# Reading the interface of a minibinder against a DUF5318 protein

A tyrosine projected from a strand at the binding site, on a sheet rich in nonpolar side chains and near a loop bearing two aspartates. This surface belonged to the target, a DUF5318 domain-containing protein from Corynebacterium, and its partner was an 80-residue helical minibinder. All structures and binding outcomes described here were computed, not measured.

Target sequence: MVEFQGQISHRFARAKTLAAWRANKVKQDTICDADSLLLAAAKFHGVPASTPCPICNKTNLREVLWVYGDELKRAAGSARSLTEIEQFAAAGLTFTVHRVEVCTNCKWNYLLMTAIAAPSYKSDT

Starting binder: DIFDDFRRLGDRFLFSPIARSQLKKGLALADSAEERAIVRRAVESMFDAARRSGVSSSGLERPAQELLREIDRQIERSRQ

The predicted pose of the binder on its target:
């Protein structure tokens, strides 16, 4: 079992960033800058979302769960499935999870949520 | 807003390609010395967090320093 702690939603900041782009206050290539590692993670490890890309409107976004933390050792800095995150937490690990959306067409990317994943106490009583 | 998010993240976000991308977005949106200072502090905190966590810092130091220099250039221009 996994418990997500200290969740920070970045959705309001995302909305303001998009509003600034629509108002021509920031250029598209500034916000559509996903690098090759993030694009590969989205293509091969991402989960399709129901949300179309807010920039290009040509494909749906993909969501990636990225994990960090000393306890993860070699797994740190990698894209993981929710099942793998649950397995890490079941093994007693505490670590940071980033939910990131990525457009594989135009390279829009945004951090949606930051949380700490930790073992969940399971009561047998 | 994105500046509030940077304040809350502190060292919970490691300097990485996605962190760098978020920080560049924040810098592009910054309209004040305070907002630029928030981004600058976030770069420093996230880089320090990456170093403490054992993530390779050698590939991250140059991108972090480049971003700090760009922020400092923008701060100086806003004073003129």
């Amino acid at each position: 079992m996994v418990e997500f702690q200290g969740q920070i939603s970045h959705r309001f900041a995302r909305a303001k960033t998009l509003a600034a782009w629509r108002a021509n206050k920031v250029k598209q290539d500034t916000i559509c800058d996903a690098d090759s590692l993030l694009l590969a993670a989205a293509k091969f490890h991402g989960v399709p979302a129901s949300t179309p890309c807010p920039i290009c409107n040509k494909t749906n976004l993909r969501e990636v769960l990225w994990v960090y933390g000393d306890e993860l050792k070699r797994a740190a800095g990698s894209a993981r499935s929710l099942t793998e995150i649950e397995q890490f937490a079941a093994a007693g690990l505490t670590f940071t999870v980033h939910r990131v959306e990525v457009c594989t067409n135009c390279k829009w990317n945004y951090l949606l949520m930051t949380a700490i994943a930790a073992p969940s106490y399971k009561s047998d009583t | 807003d994105i500046f509030d998010d940077f304040r809350r993240l502190g060292d919970r976000f490691l300097f990485s390609p996605i962190a760098r991308s978020q920080l560049k977005k924040g810098l592009a949106l910054a309209d004040s010395a305070e907002e630029r200072a928030i981004v600058r502090r976030a770069v420093e905190s996230m880089f320090d967090a990456a170093r403490r966590s054992g993530v390779s810092s050698s590939g991250l130091e140059r991108p972090a320093q480049e971003l700090l220099r760009e922020i400092d250039r923008q701060i100086e221009r806003s004073r003129q």

In the starting model, the binder's first helix lay along target Ile8 and His10, and the following loop crossed that tyrosine, Tyr68. The second helix ran over the sheet and past target Asp33 and Asp35. Each variant was built on the running best, initially the starting binder, and compared with it. Edits always name binder residues, and their contact partners always belong to the target.

## The connecting loop and its flanking helices

The first variant was p.Phe13Tyr/p.Lys25Gln. Phe13 had rested on target His98 and Leu111, while Lys25 had formed a salt bridge with Asp33 and hydrogen bonds to the backbone of Ile31 and Asn109. The pair was predicted to be very harmful. Tyr13 added contact with Tyr68, but Gln25 only leaned on Ile31 and Tyr110. Losing lysine's charged tip was a plausible cause, although the edits were not tested separately.

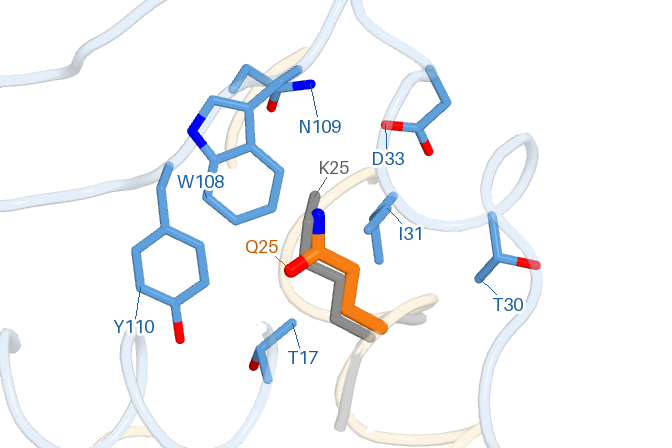
The p.Lys25Gln edit, with the old side chain gray, the new one orange, and target residues including Ile31, Asp33 and Asn109 blue. Here and below, any dashes link polar atoms that lie close in one sampled model; the text follows the consensus of the predictions, so the two can differ.

In p.Asp1Val/p.Arg12Trp, the outgoing aspartate had touched target Lys16, and the arginine had hydrogen-bonded to the backbone of Gly6. These edits were predicted to be harmful. Val1 only grazed Phe12, and Trp12 lay against Tyr68, Gly69 and Asp70. The new aromatic contact may not have repaid the lost polar ones.

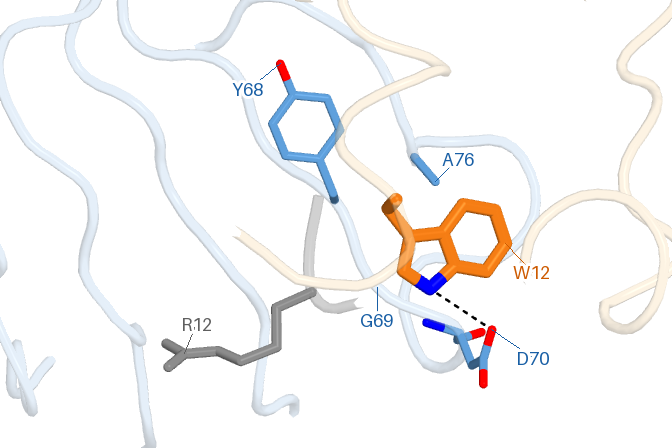
The p.Arg12Trp edit near target Tyr68, Gly69 and Asp70, with the old binder laid onto the new pose.

Next came p.Leu14Ile/p.Pro17Gly/p.Ala28Phe. Leu14 had contacted target Tyr68, Pro17 had met Asp35, and Ala28 had brushed Val26 and Thr30. The prediction was strongly harmful. Ile14 stayed on Tyr68 and Phe28 reached the target's Lys25 and Val26, but Gly17 hardly met Asp35, and binder Ser16 lost its hydrogen bond to Tyr68. Exchanging rigid proline for flexible glycine may have loosened the start of the second helix.

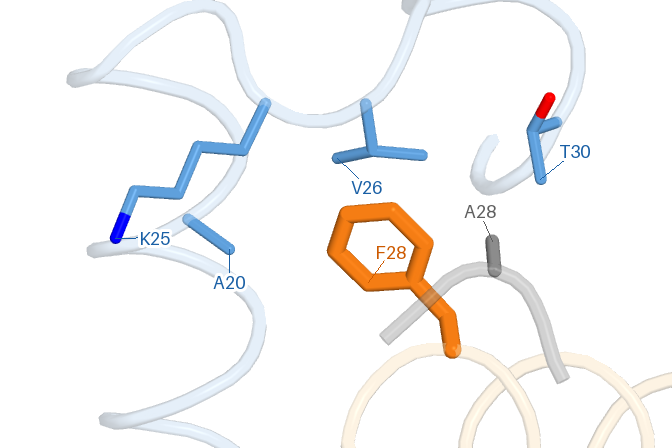
The p.Ala28Phe edit beside target Lys25, Val26 and Thr30.

The variant p.Phe13Asn/p.Ser16Leu replaced the ring on target His98 and Leu111 and the hydroxyl bonded to Tyr68. It was predicted to be harmful. In a shifted pose, Asn13 touched Tyr68 and made a backbone hydrogen bond with Thr96, while Leu16 found no lasting partner. Binder Asp5 also lost its hydrogen bond to His10, suggesting that loop changes could unsettle the first helix.

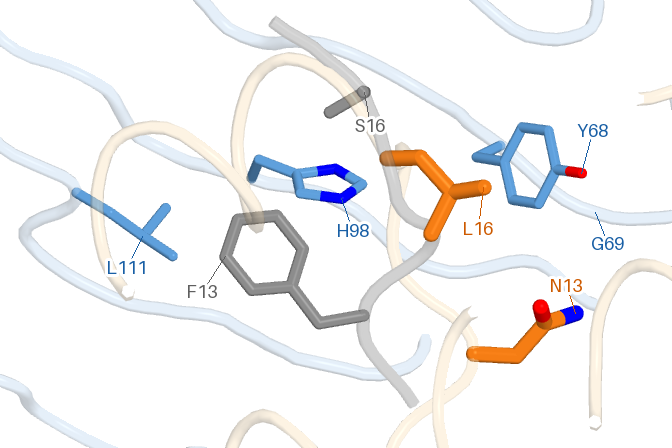
The p.Phe13Asn/p.Ser16Leu edits with target Tyr68, His98 and Leu111.

Three charges were removed in p.Asp1Asn/p.Asp5Asn/p.Arg12Asn, from residues that had engaged target Lys16, His10 and Gly6, respectively. This combination was predicted to be harmful. Asn1 had no stable contact, Asn5 touched Ile8 and His10 without a hydrogen bond, and Asn12 lay on Tyr68. Asparagine lacks aspartate's charge and arginine's reach, which might explain the missing bonds.

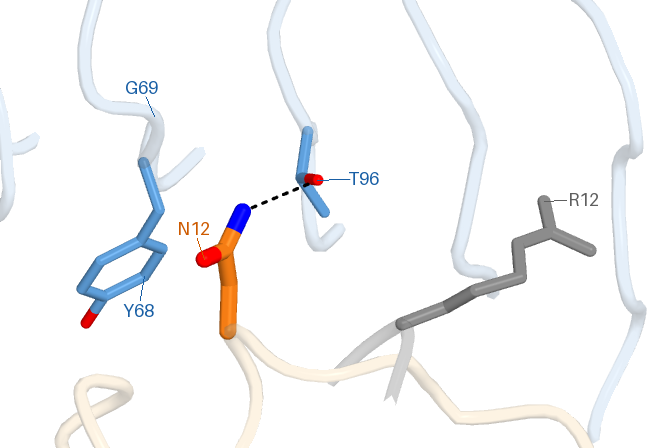
The p.Arg12Asn edit near target Tyr68, Gly69 and Thr96, with the old binder laid onto the new pose.

## The sheet face and target His10

Before p.Ile18Thr/p.Gln22Trp, Ile18 had nestled against target Leu38, Val100 and Asn109. Gln22 had lain on Tyr110 and Leu111, hydrogen-bonding to the latter's backbone. A harmful effect was predicted. Trp22 reached His10 and bonded to Tyr110, but Thr18 retained only Val100. The smaller, more polar threonine probably covered this nonpolar patch poorly, though the bulky tryptophan could also have contributed.

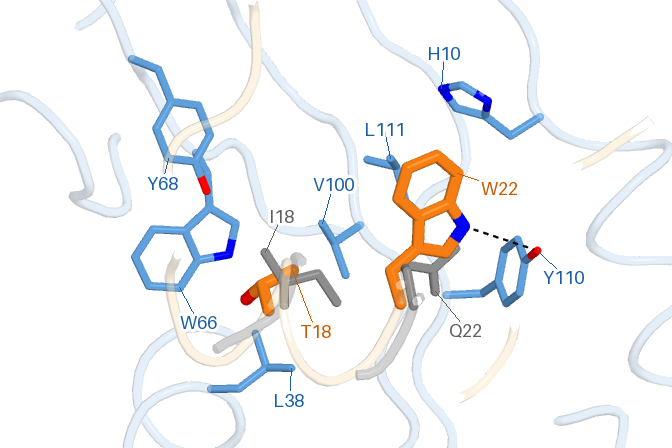
The p.Ile18Thr/p.Gln22Trp edits among target His10, Leu38, Val100 and Tyr110.

The variant p.Gln22His/p.Val55Leu replaced the same glutamine on target Tyr110 and Leu111, together with a loop valine that had no regular partner. It was predicted to be helpful, and both edits entered the running best. His22 kept both neighbours and hydrogen-bonded to His10, while Leu55 reached Tyr68 and Asp70. The pose shifted: binder Ile2 met Phe12 and Lys16, Arg8 bonded to the backbone of Gln7, and Phe13 left His98 and Leu111. A compact polar ring and a longer nonpolar side chain may together have favored this seating, but their shares could not be separated.

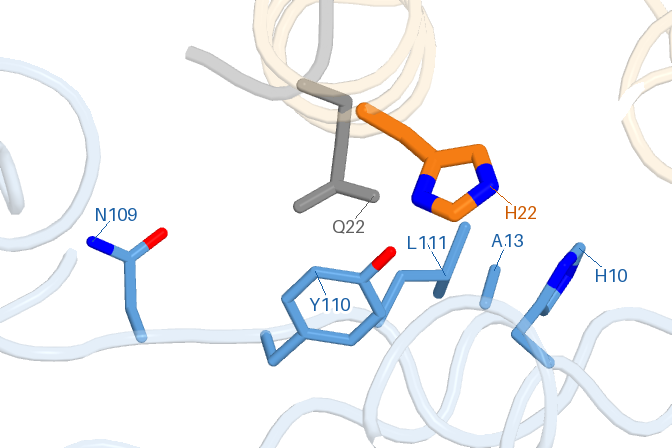
The p.Gln22His edit beside target His10, Tyr110 and Leu111.

## The patch around target Ile116 and the second helix

In the new running best, Phe13 sat on target Ile8, Thr114, Ala115 and Ile116, and Leu60 just skimmed Tyr68. Changing both, in p.Phe13His/p.Leu60Ile, was predicted to be very harmful. His13 bonded to the backbone of Gly6 but lost Ala115, Ile60 made no persistent contact, and binder Asp5 lost its bond to His10. This largely nonpolar patch seemed to suit phenylalanine better than a polar ring.

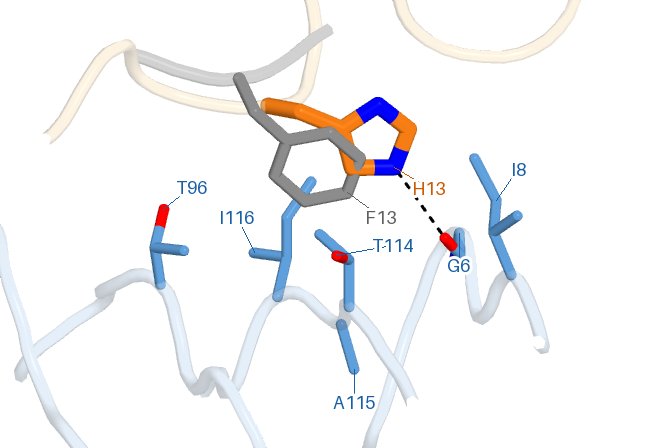
The p.Phe13His edit with target Gly6, Ile8, Thr114 and Ile116.

Along the second helix, p.His22Met/p.Lys25Arg/p.Ala28Trp replaced the histidine bonded to target His10, the lysine paired with Asp33 and Asn109, and the alanine at the edge of Val26 and Thr30. The set was predicted to be severely harmful. No reliable pose emerged, so contacts could not explain the result. A lost hydrogen bond or crowding by larger side chains remained only possibilities.

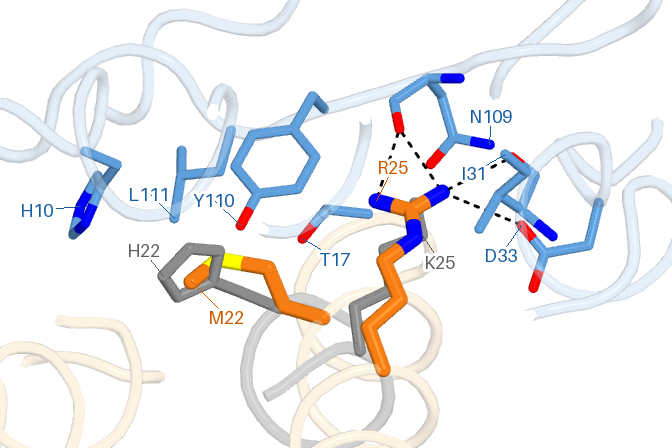
The p.His22Met/p.Lys25Arg edits with target His10, Asp33, Asn109 and Tyr110.

With p.Phe13Gly/p.Ile18Trp/p.Leu55Tyr, three nonpolar contacts changed: Phe13 on the target's Ile116 patch, Ile18 on Trp66, His98, Val100 and Leu111, and Leu55 on Tyr68 and Asp70. The predicted effect was very harmful. Trp18 added Leu38 and a hydrogen bond to Tyr68, but Gly13 lost hold of the patch and Tyr55 only brushed Ala76 and Gly77. Broader contact at one position apparently could not offset losses at the others.

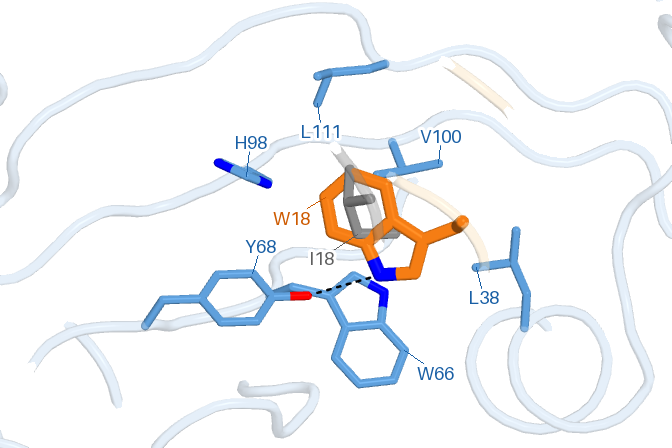
The p.Ile18Trp edit among target Leu38, Trp66, Tyr68 and Val100.

Another variant combined p.Ile2Arg/p.Phe13Leu/p.Ala19His. Ile2 had rested on target Phe12 and Lys16, Phe13 had covered the Ile116 patch, and Ala19 had scarcely reached His98. Together the edits were predicted to be highly harmful. His19 settled on His98, but Arg2 kept only Lys16, a like charge, and Leu13 had no consistent partner. Nonpolar character alone may not have sufficed at position 13 without the ring's size and shape.

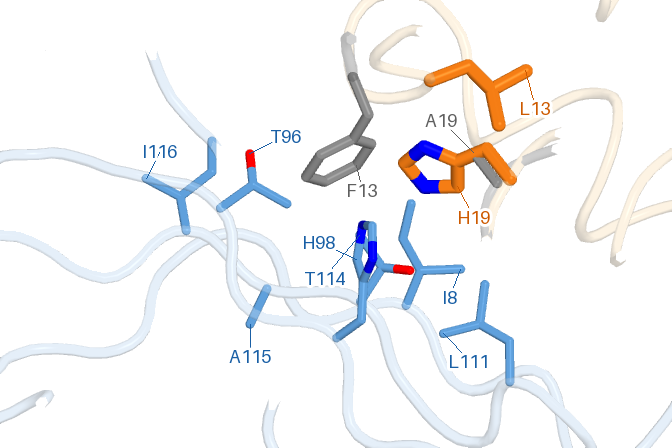
The p.Phe13Leu/p.Ala19His edits with target Ile8, His98, Thr114 and Ile116.

In p.Phe15Tyr/p.Leu29Phe, the original phenylalanine had grazed target Tyr68, and the leucine had leaned on Lys16 and Thr17. Prediction marked this pair as very harmful. Tyr15 remained peripheral, while Phe29 met Thr17, Ala20 and Val26. The pose moved, costing binder Ile2 its contacts and Arg8 its bond to Gln7. The larger ring at position 29 may have pushed the binder out of its earlier seating.

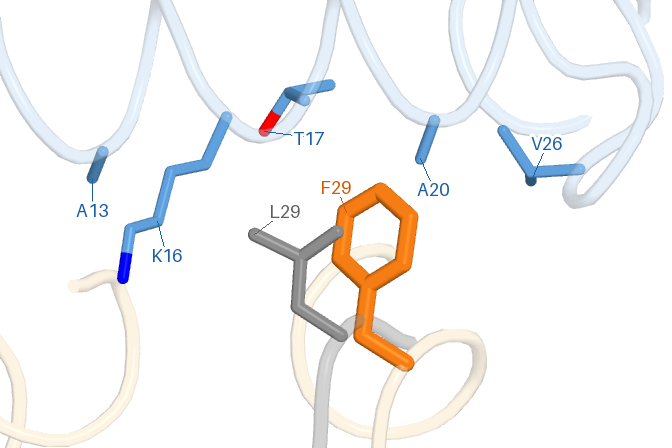
The p.Leu29Phe edit near target Lys16, Thr17, Ala20 and Val26.

The variant p.Ile18Thr/p.His22Gln/p.Leu55Val changed the isoleucine on the target sheet and restored the starting residues where His22 had bonded to His10 and Leu55 had touched Tyr68 and Asp70. It was predicted to be strongly harmful. Thr18 held only Val100 and Leu111, Gln22 regained its bond to the Leu111 backbone, and Val55 fell out of contact. Undoing the earlier gain probably compounded the thinner packing at position 18.

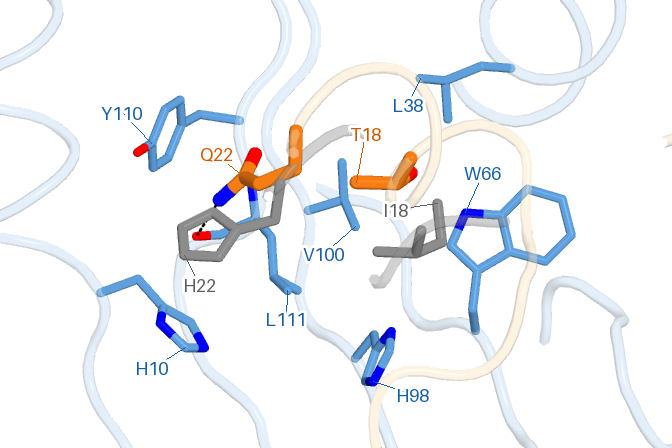
The p.Ile18Thr/p.His22Gln edits with target His10, Val100, Tyr110 and Leu111.

## The acidic loop and its neighbours

Of the residues changed in p.Ser21Arg/p.Asp31Glu/p.Ser78Leu, Ser21 had lightly touched target Asp33 and Asn109, and the other two had no sustained contact. The variant was predicted to be helpful and became the running best, carrying all three edits forward. Arg21 lay against Asp33 and formed a salt bridge with Asp35, while binder Ile2 gained Ala13 and Ile18 gained Leu38. Glu31 and Leu78 stayed off the interface. A long, positive side chain beside two aspartates was the likeliest explanation, although no variant isolated it.

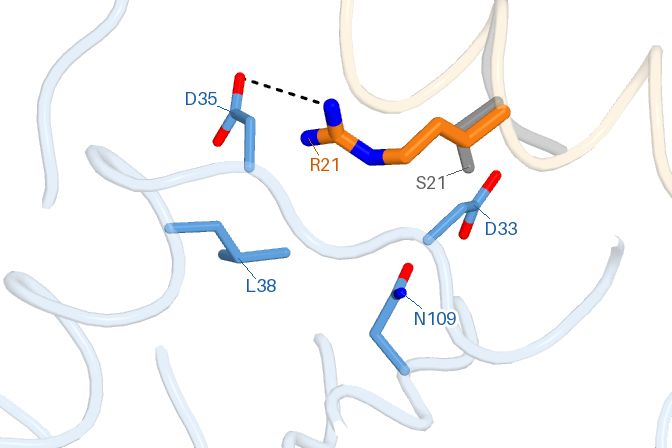
The p.Ser21Arg edit beside target Asp33, Asp35 and Asn109.

Then p.Asp5Asn/p.Asp11Glu/p.Arg21Glu altered the aspartate bonded to target His10, another with no regular partner, and the arginine paired with Asp35. The outcome was predicted to be very harmful. The binder could not be placed with confidence, leaving no contacts to interpret. Repulsion between Glu21 and the target's aspartates was a reasonable guess, perhaps alongside a weaker bond from position 5.

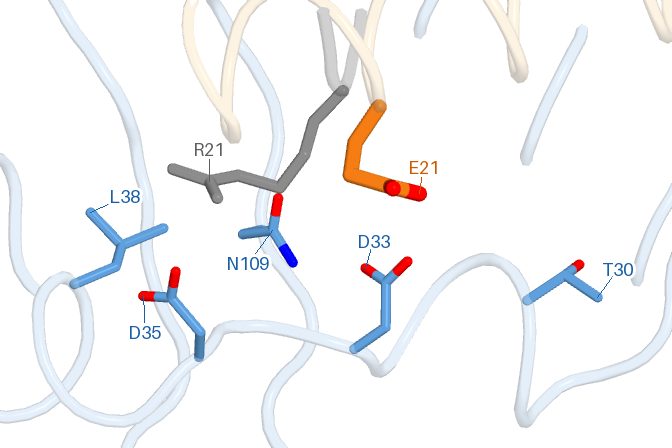
The p.Arg21Glu edit with target Asp33, Asp35 and Asn109.

At the entrance to the second helix, p.Ser16Trp/p.Pro17Leu replaced a serine resting on target Tyr68 and a proline that just reached the same ring. These edits were predicted to be severely harmful. The model offered no dependable arrangement and hence no explanation from contacts. Tryptophan may have been too large here, or proline may have been needed to shape the turn.

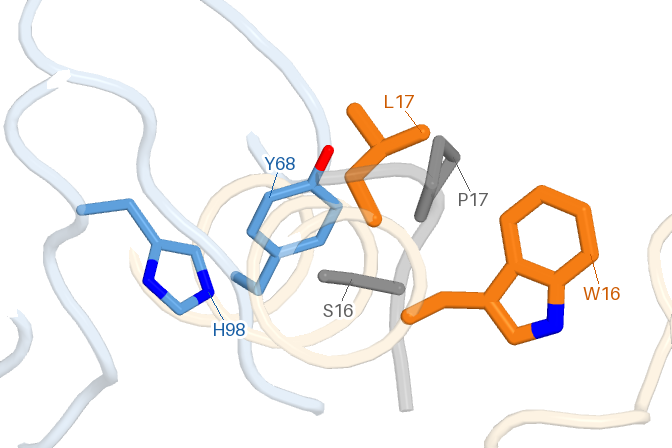
The p.Ser16Trp/p.Pro17Leu edits near target Tyr68 and His98, with the variant laid onto the earlier design's pose.

In p.Lys25Ile/p.Ala28Ser, the lysine had stretched along target Ile31 and Tyr110 to engage Asp33 and Asn109, and the alanine had sat against Val26. A very harmful effect was predicted. The pose was too uncertain to show why. Isoleucine's side chain can form neither a salt bridge nor hydrogen bonds, so the loss of lysine was the main suspect, though it was never edited alone.

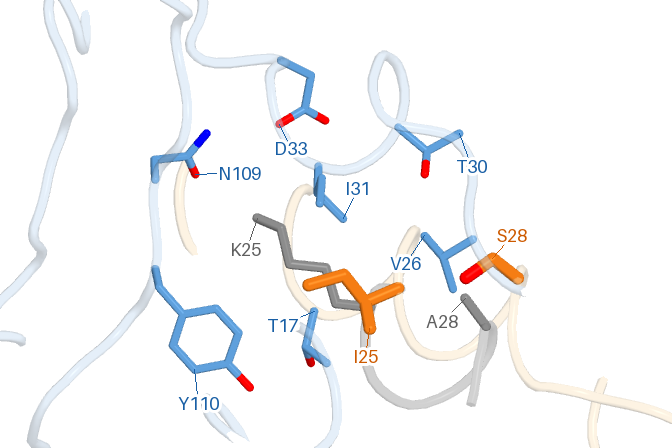
The p.Lys25Ile/p.Ala28Ser edits with target Val26, Ile31, Asp33 and Asn109.

## The whole interface

The overall best design carried p.Ser21Arg/p.Gln22His/p.Asp31Glu/p.Val55Leu/p.Ser78Leu. Together these edits were predicted to be very helpful relative to the start, and the interface was modelled with confidence.

Final binder: DIFDDFRRLGDRFLFSPIARRHLKKGLALAESAEERAIVRRAVESMFDAARRSGLSSSGLERPAQELLREIDRQIERLRQ

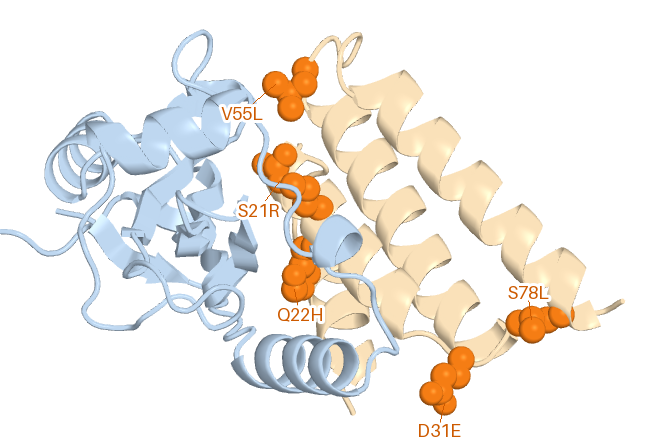
The final complex, with the target pale blue, the binder pale orange, and side chains that differ from the start as orange spheres.

The predictions favored two nonpolar anchors: binder Phe13 on target Ile8, Thr114, Ala115 and Ile116, and binder Ile18 on Leu38, Trp66, His98, Val100 and Leu111. Aliphatic side chains at binder positions 2, 29 and 55 completed the edges. Facing the target's acidic loop, they favored long, positive residues, with Lys25 engaging Asp33 and Asn109 and Arg21 reaching Asp35. They also favored hydrogen-bond partners for target His10, supplied by binder Asp5 and His22, and for the Gln7 backbone, supplied by Arg8.

Because edits always came in groups, the warnings remained inferences. The predictions disfavored variants that replaced binder Phe13 or Lys25, put threonine at position 18 or a negative charge at 21, removed Pro17, or added bulk at 16, 28 or 29. They leaned toward closely fitted nonpolar side chains on the sheet, hydrogen bonds around target His10, and positive charge beside the target's aspartates.